# Nanobody variants against a Synechococcales nucleotidyltransferase domain

The target is a polymerase beta nucleotidyltransferase domain-containing protein from the cyanobacterial order Synechococcales. The site is mostly one face of a helix, and the binder is a nanobody (VHH). All structures and outcomes here come from computation, and none from experiment.

Target sequence: MLVSPAQRRIWRQRRHEAIALAQARERAARRLAAQAASRLRQGWPGIEGVWLFGSVAEGRTQSSSDMDLAVAGLPPEALLTARAELDNLAAARQAPFIPIDLVCLESLPPHWQQRIRERAIVL

Starting nanobody: EVQLVESGGGLVQPGGSLTLSCAASGFTFSDYSMAWYRQAPGKKRELVAFINTGGSTTYMDSVKGRFTISRDNAKNSVYLQMNSLRAEDTAVYYCAAARVGVLSPSWGQGTLVTVSS

This is the structural model for those sequences.
Amino acid sequence: MLVSPAQRRIWRQRRHEAIALAQARERAARRLAAQAASRLRQGWPGIEGVWLFGSVAEGRTQSSSDMDLAVAGLPPEALLTARAELDNLAAARQAPFIPIDLVCLESLPPHWQQRIRERAIVL
Amino acid sequence: EVQLVESGGGLVQPGGSLTLSCAASGFTFSDYSMAWYRQAPGKKRELVAFINTGGSTTYMDSVKGRFTISRDNAKNSVYLQMNSLRAEDTAVYYCAAARVGVLSPSWGQGTLVTVSS
Repeated sequence: MLVSPAQRRIWRQRRHEAIALAQARERAARRLAAQAASRLRQGWPGIEGVWLFGSVAEGRTQSSSDMDLAVAGLPPEALLTARAELDNLAAARQAPFIPIDLVCLESLPPHWQQRIRERAIVL
Repeated sequence: EVQLVESGGGLVQPGGSLTLSCAASGFTFSDYSMAWYRQAPGKKRELVAFINTGGSTTYMDSVKGRFTISRDNAKNSVYLQMNSLRAEDTAVYYCAAARVGVLSPSWGQGTLVTVSS
């Protein structure tokens, strides 16, 4: 079955639109990440570091990507409250809504801890 | 005063299932994010599953696909459906509640889950 020139133009147009949406989501996610790091340090002054990692940090953001944050020096018992604060921050955005996946760095396997410290974006 | 009461723990064989329940009172339940934590002997307490006020959920990696957190605001209750249980899931499970602006969560007393042959 042959693909018409018009069909090829439609497919290229949709690909360009998808790339643009992903880039916009990535920019919004990076701005939200900075706000989240600031809020975390305000609530828990003992935090030792905050990193943005995963697809957003690596420039592979898709339209459905979550924002992955790692935090060091947050007591494990505080993670619920920290997530609740960050969910409120993300919900206050006009658009787009970007879920925040917050993890304690110390809870990850040592190889992941090293990878994040070496390659993730420091916030 | 916030009160959280867990139930549903017990002894179960590997591969089995349990449903944990947490009944809440003393606060406006719909304003709170809820979570299940667990603590095995000699280990730090860890967050297992989280559900925000809007019903969005997250899970620790080792339980994804096996555990489901849910809430029923009409019954002031949160649940943890645990399937495909493994020995490493053995722990005391705690219900926890938090709202924006309060930095300390409220805790239940815990319910024991033992996964053993």

Numbering is sequential along each chain and follows no antibody scheme.

The target's helical surface runs from P76 to N88, with W44 on a nearby loop. Its L80 is surrounded by the nanobody's A35, Y37, L47, F50 and A98, while its more polar T81, E85 and N88 meet CDR3. Each candidate is made from the best design so far, called the reference, and compared with it.

## F50K/N52Y/P105V

F50K/N52Y/P105V comes out far behind the starting design in the prediction. In the reference, F50 of CDR2 lies against the target's L80, R83 and D87, N52 hydrogen-bonds to D87, and P105 only grazes the helix. The candidate cannot be placed reliably. A charged lysine beside the target's leucine is a plausible cost, but the three effects cannot be separated.

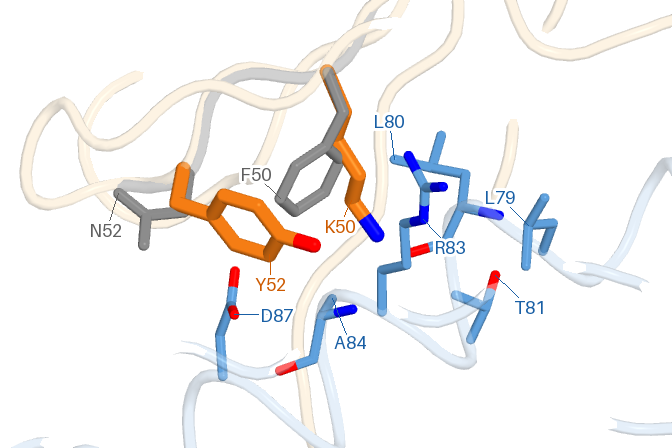
F50K and N52Y are overlaid on the reference pose, with old side chains gray, new ones orange and target residues, including L80, R83 and D87, blue. The close-ups each come from a single predicted structure, whose polar contacts are dashed; only those that persist from model to model count as bonds in the text.

## A35V

A35V underperforms in silico. The methyl group of A35, in CDR1, rests on the target's L80, and valine leaves no dependable pose. Since both side chains are hydrophobic, the likely problem is a lack of room for the branched one.

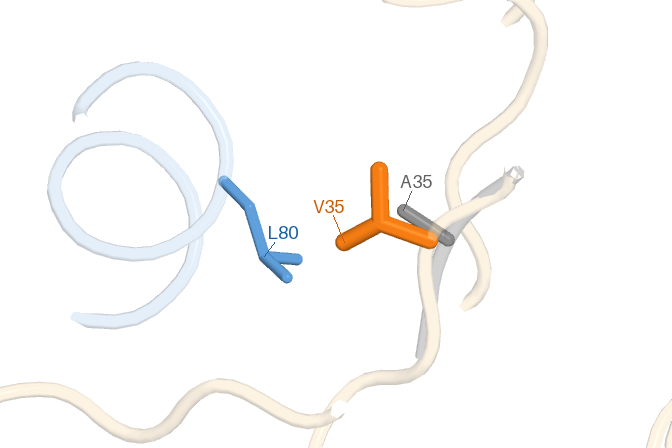
A35V is superimposed on the reference pose beside the target's L80.

## V100S/V102Q/L103Y

V100S/V102Q/L103Y is superior by the score and becomes the reference. Where V100 simply leaned on the target's N88, serine keeps that contact and hydrogen-bonds to both E85 and N88. Position 102 stays peripheral, and Y103 still lies on the target's W44 but loses the backbone bond to T81.

Elsewhere, the nanobody's Y37 gains contact with the target's E77, and P105 with L80, while F50 leaves D87 and T58 loses its hydrogen bond to R83. A hydroxyl facing two polar partners is an appealing explanation for the gain, though S100 is not tested alone.

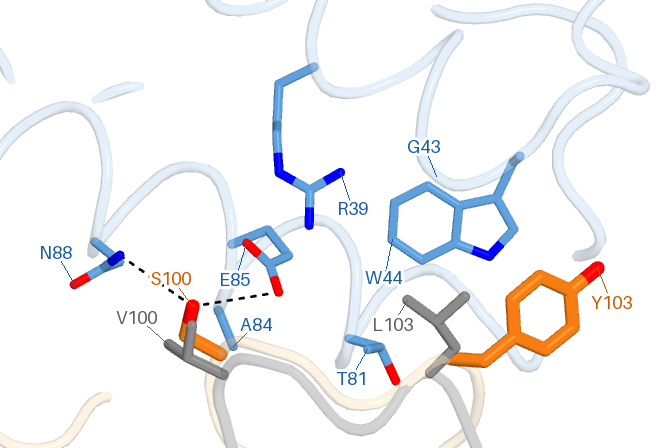
V100S and L103Y are shown with target residues including W44, T81, E85 and N88.

## F50K/A98S/R99Y

F50K/A98S/R99Y is far inferior by the score. The reference's F50 and A98 both cover the target's L80, whereas R99 hardly reaches the helix. No trustworthy pose emerges, so it is only an inference that polar replacements around the leucine are to blame.

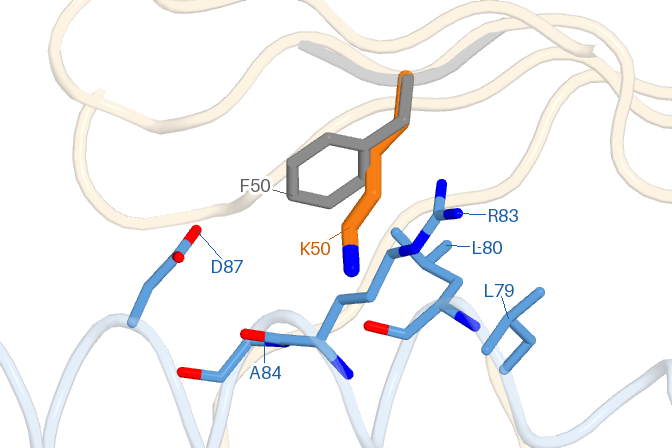
F50K is laid onto the reference pose near the target's L80, R83 and D87.

## G101N/P105A

With G101N/P105A, the candidate comes out behind in the prediction. N101 preserves the backbone hydrogen bond to the target's E85, but A105 gives up proline's packing against L80. The nanobody's S100 also loses both hydrogen bonds. Glycine and proline strongly influence backbone shape, so replacing them may unsettle the loop.

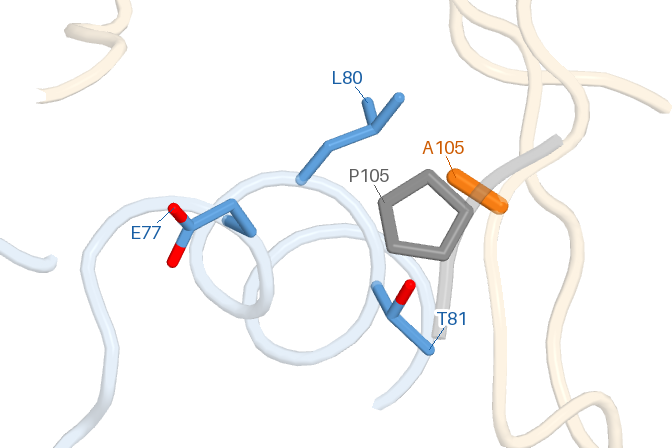
P105A appears beside the target's E77, L80 and T81.

## Y103N/S104D

Y103N/S104D outperforms the reference in silico, and both mutations are carried forward. Asparagine only skims the target's W44, where tyrosine had packed, and position 104 remains at the fringe of the target's T81. The nanobody's P105 also eases off L80. The contacts show only losses and do not explain the improvement.

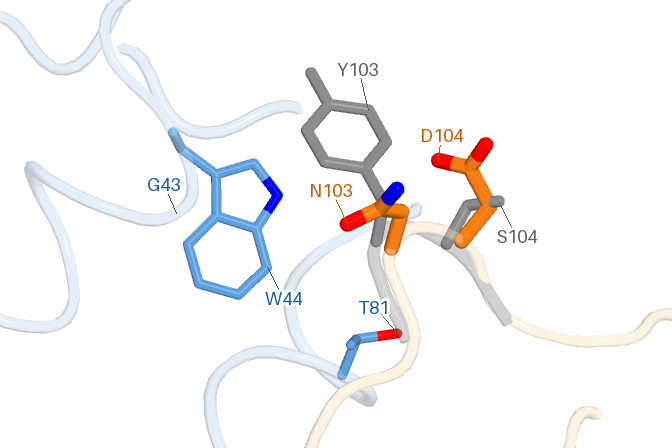
Y103N and S104D are shown with the target's G43, W44 and T81.

## A98G

A98G comes out ahead in the prediction and joins the reference. Alanine pressed against the target's L80 and T81, which glycine scarcely reaches. In exchange, T81 gains a hydrogen bond from the backbone of the nanobody's N103 and packing from P105. Removing the methyl group, or freeing the backbone, probably lets the rest of CDR3 settle onto the helix.

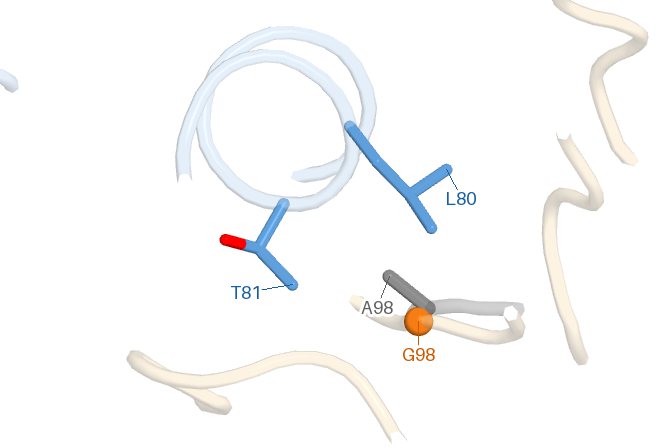
A98G is seen next to the target's L80 and T81.

## D104S

D104S is about level by the score, so the reference keeps D104. Either side chain merely brushes the target's T81. This reversion suggests that the earlier gain from Y103N/S104D owes more to position 103, although the loop now also carries G98.

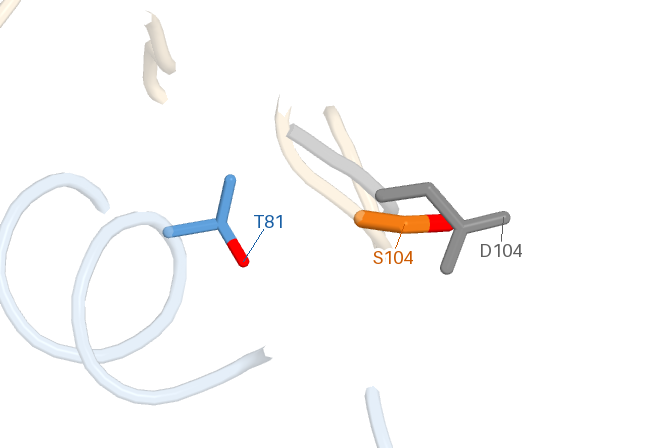
D104S is shown beside the target's T81.

## F50D/A96F/G98D

F50D/A96F/G98D underperforms by a wide margin in silico. All three positions border the target's L80 in the reference, F50 closely and the other two lightly. The candidate has no reliable pose, but two carboxylates and a bulky new ring would be expected to fit poorly around an enclosed leucine.

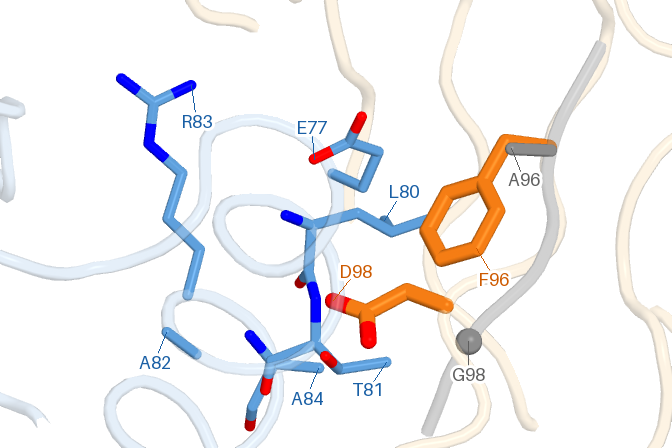
G98D and A96F are overlaid on the reference pose near the target's L80, T81 and A84.

## Q102L/N103P

Q102L/N103P roughly ties in the prediction and is not adopted. Position 102 stays marginal. P103 retains the backbone hydrogen bond to the target's T81 and adds packing on W44. Proline has no amide hydrogen, so that bond presumably uses its carbonyl. The added contact with the tryptophan brings no evident net benefit.

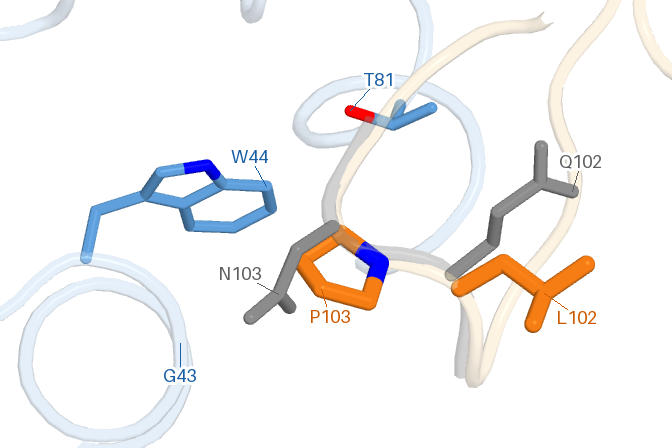
N103P and Q102L appear with the target's G43, W44 and T81.

## R99W/Q102S

By the score, R99W/Q102S is far inferior. The reference's R99 and Q102 make only glancing contacts around the target's T81, and the candidate yields no credible pose. Those contacts cannot account for so large a loss, though tryptophan might alter the shape of CDR3.

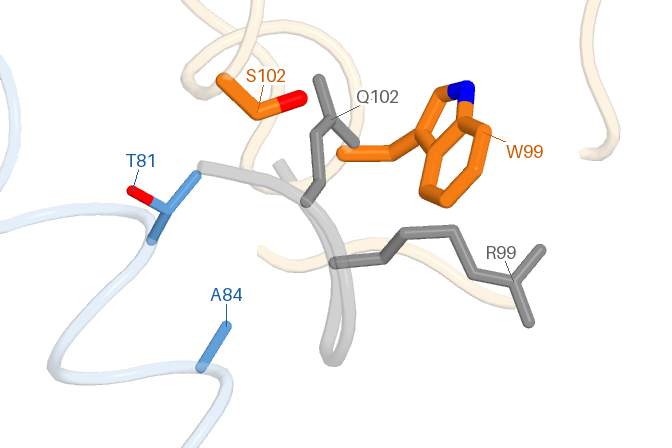
R99W and Q102S are placed on the reference pose beside the target's T81 and A84.

## F50Y/P105R

F50Y/P105R falls far behind in the prediction. In the reference, F50 contacts the target's L80 and R83, and P105 sits against L80 and T81. The candidate's placement is uncertain. Tyrosine adds only a hydroxyl, while arginine swaps a compact ring for a long charged chain, but either could be responsible.

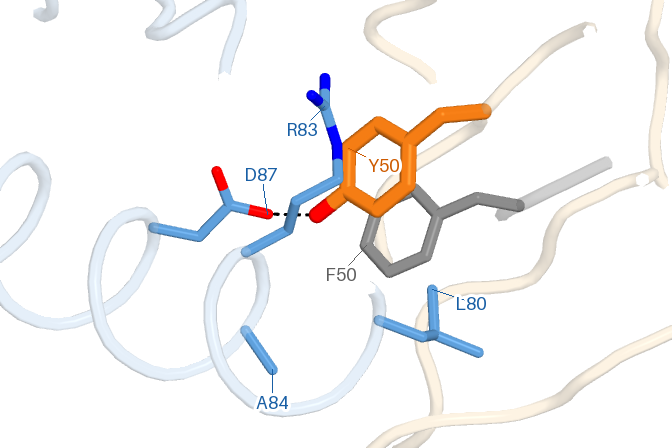
F50Y is shown with the target's L80, R83, A84 and D87.

## A96T/S100F

A96T/S100F heavily underperforms in silico. Phenylalanine cannot supply the side-chain hydrogen bonds that S100 makes to the target's E85 and N88, and threonine adds bulk where A96 just reaches L80. Without a convincing pose, both remain possible causes.

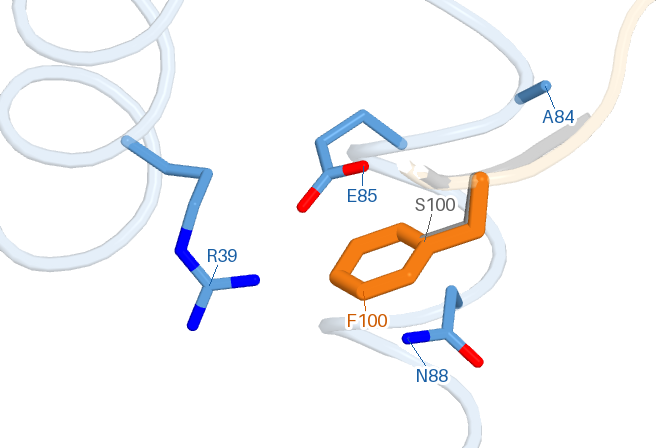
S100F is superimposed on the reference pose among the target's R39, A84, E85 and N88.

## S33T/T58N/S100Y

S33T/T58N/S100Y is inferior by the score. The pose shifts, and Y100 trades serine's bonds to the target's E85 and N88 for bonds to the backbone of R39 and G43, lying against those two residues, W44 and E85. The nanobody's T33 now packs against the target's L80 and A84, and F50 and N52 also engage A84.

However, N58 lacks threonine's contact with the target's R83, and framework Y37 loses its bonds to the backbone of P76 and E77, along with its packing on E77. The new contacts apparently do not repay the lost ones.

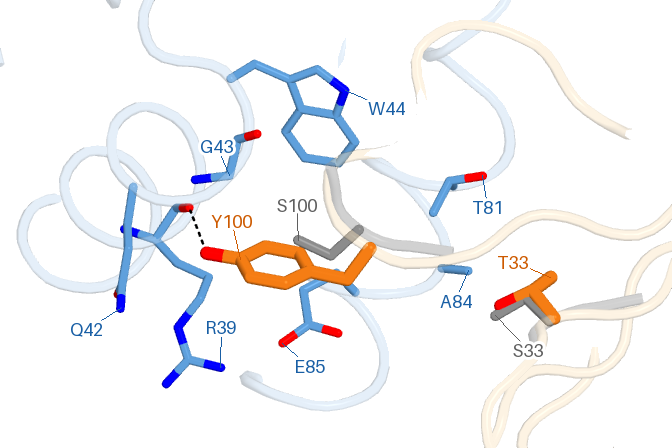
S100Y and S33T are shown with the old binder laid onto the new pose, near the target's R39, G43, W44, A84 and E85.

## G98S/S100L/N103L

The prediction puts G98S/S100L/N103L far behind. The candidate has no dependable pose, but leucine at 100 lacks the hydroxyl that bonds to the target's E85 and N88, and serine restores a side chain at 98, where removing one helped. N103 bonds to the target's T81 through its backbone, so the effect of replacing it is harder to infer.

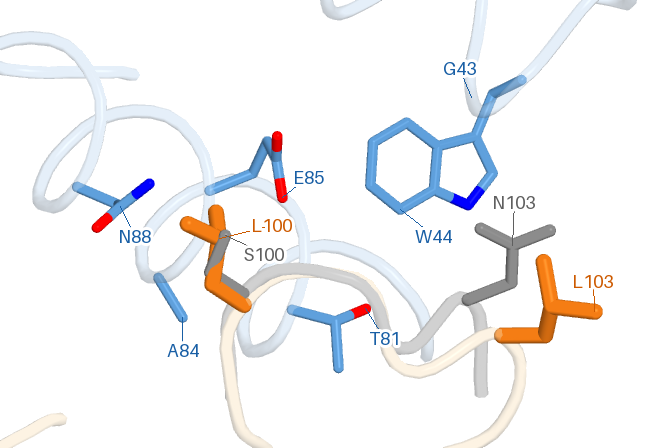
S100L and N103L are overlaid on the reference pose near the target's W44, T81, E85 and N88.

## S100D/P105A

S100D/P105A underperforms severely in silico. D100 still hydrogen-bonds to the target's N88, but it puts a negative charge beside E85, which serine had bonded. A105 largely withdraws from the target's L80 and T81. The framework also loosens, with Y37 losing the target's E77 and L47 losing L80. Since P105A costs less when paired with G101N in an earlier reference, charge repulsion probably adds to the damage here.

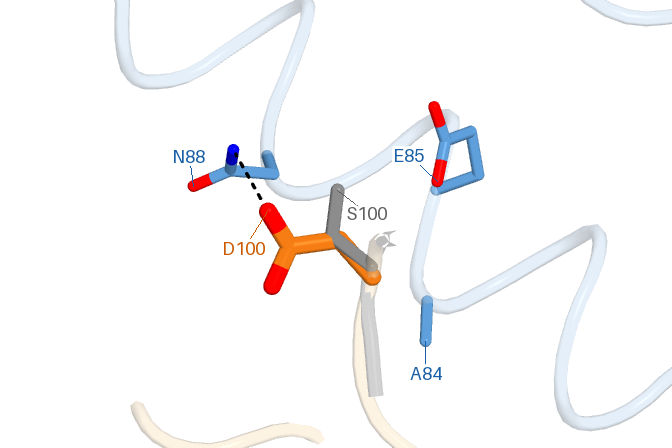
S100D is shown with the target's A84, E85 and N88.

## The best design and what the target favors

The best design of the series is the A98G candidate, which carries A98G/V100S/V102Q/L103N/S104D relative to the start. It comes out far ahead of the start in the prediction, and its interface is modelled with confidence.

Final sequence: EVQLVESGGGLVQPGGSLTLSCAASGFTFSDYSMAWYRQAPGKKRELVAFINTGGSTTYMDSVKGRFTISRDNAKNSVYLQMNSLRAEDTAVYYCAAGRSGQNDPSWGQGTLVTVSS

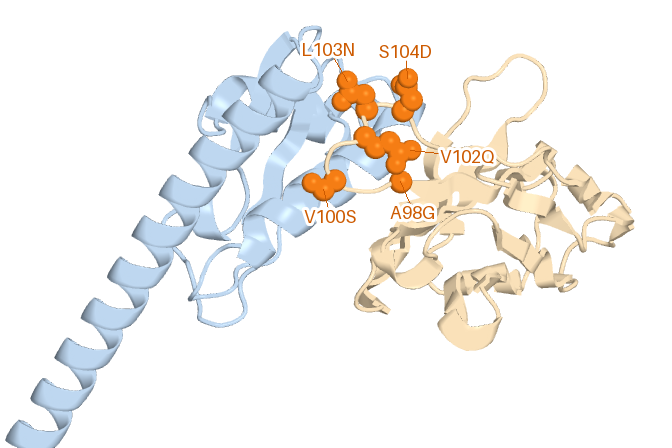
The whole final complex is shown with the target pale blue, the binder pale orange and the side chains that differ from the start as orange spheres.

The predictions favor a snug, largely nonpolar enclosure for the target's L80, built from the nanobody's A35, Y37, L47, F50 and P105. Alanine is preferred to valine at 35, and glycine to alanine at 98. Every candidate that replaces F50 or P105 falls behind, although each carries other mutations too. At one end of the helix, the nanobody's Y37 bonds to the target backbone and W107 rests on E77. Toward the other, its T58 meets R83 and N52 bonds to D87.

In CDR3, the predictions favor a small, neutral hydrogen-bonding side chain at 100, facing the target's E85 and N88, supported by backbone bonds from G101 to E85 and from residue 103 to T81. Positions 102 to 104 appear more tolerant of substitution. For predicted binding, the changes to avoid are added charge or bulk around the target's L80, a large or acidic side chain at nanobody position 100, and probably an aromatic one at 99.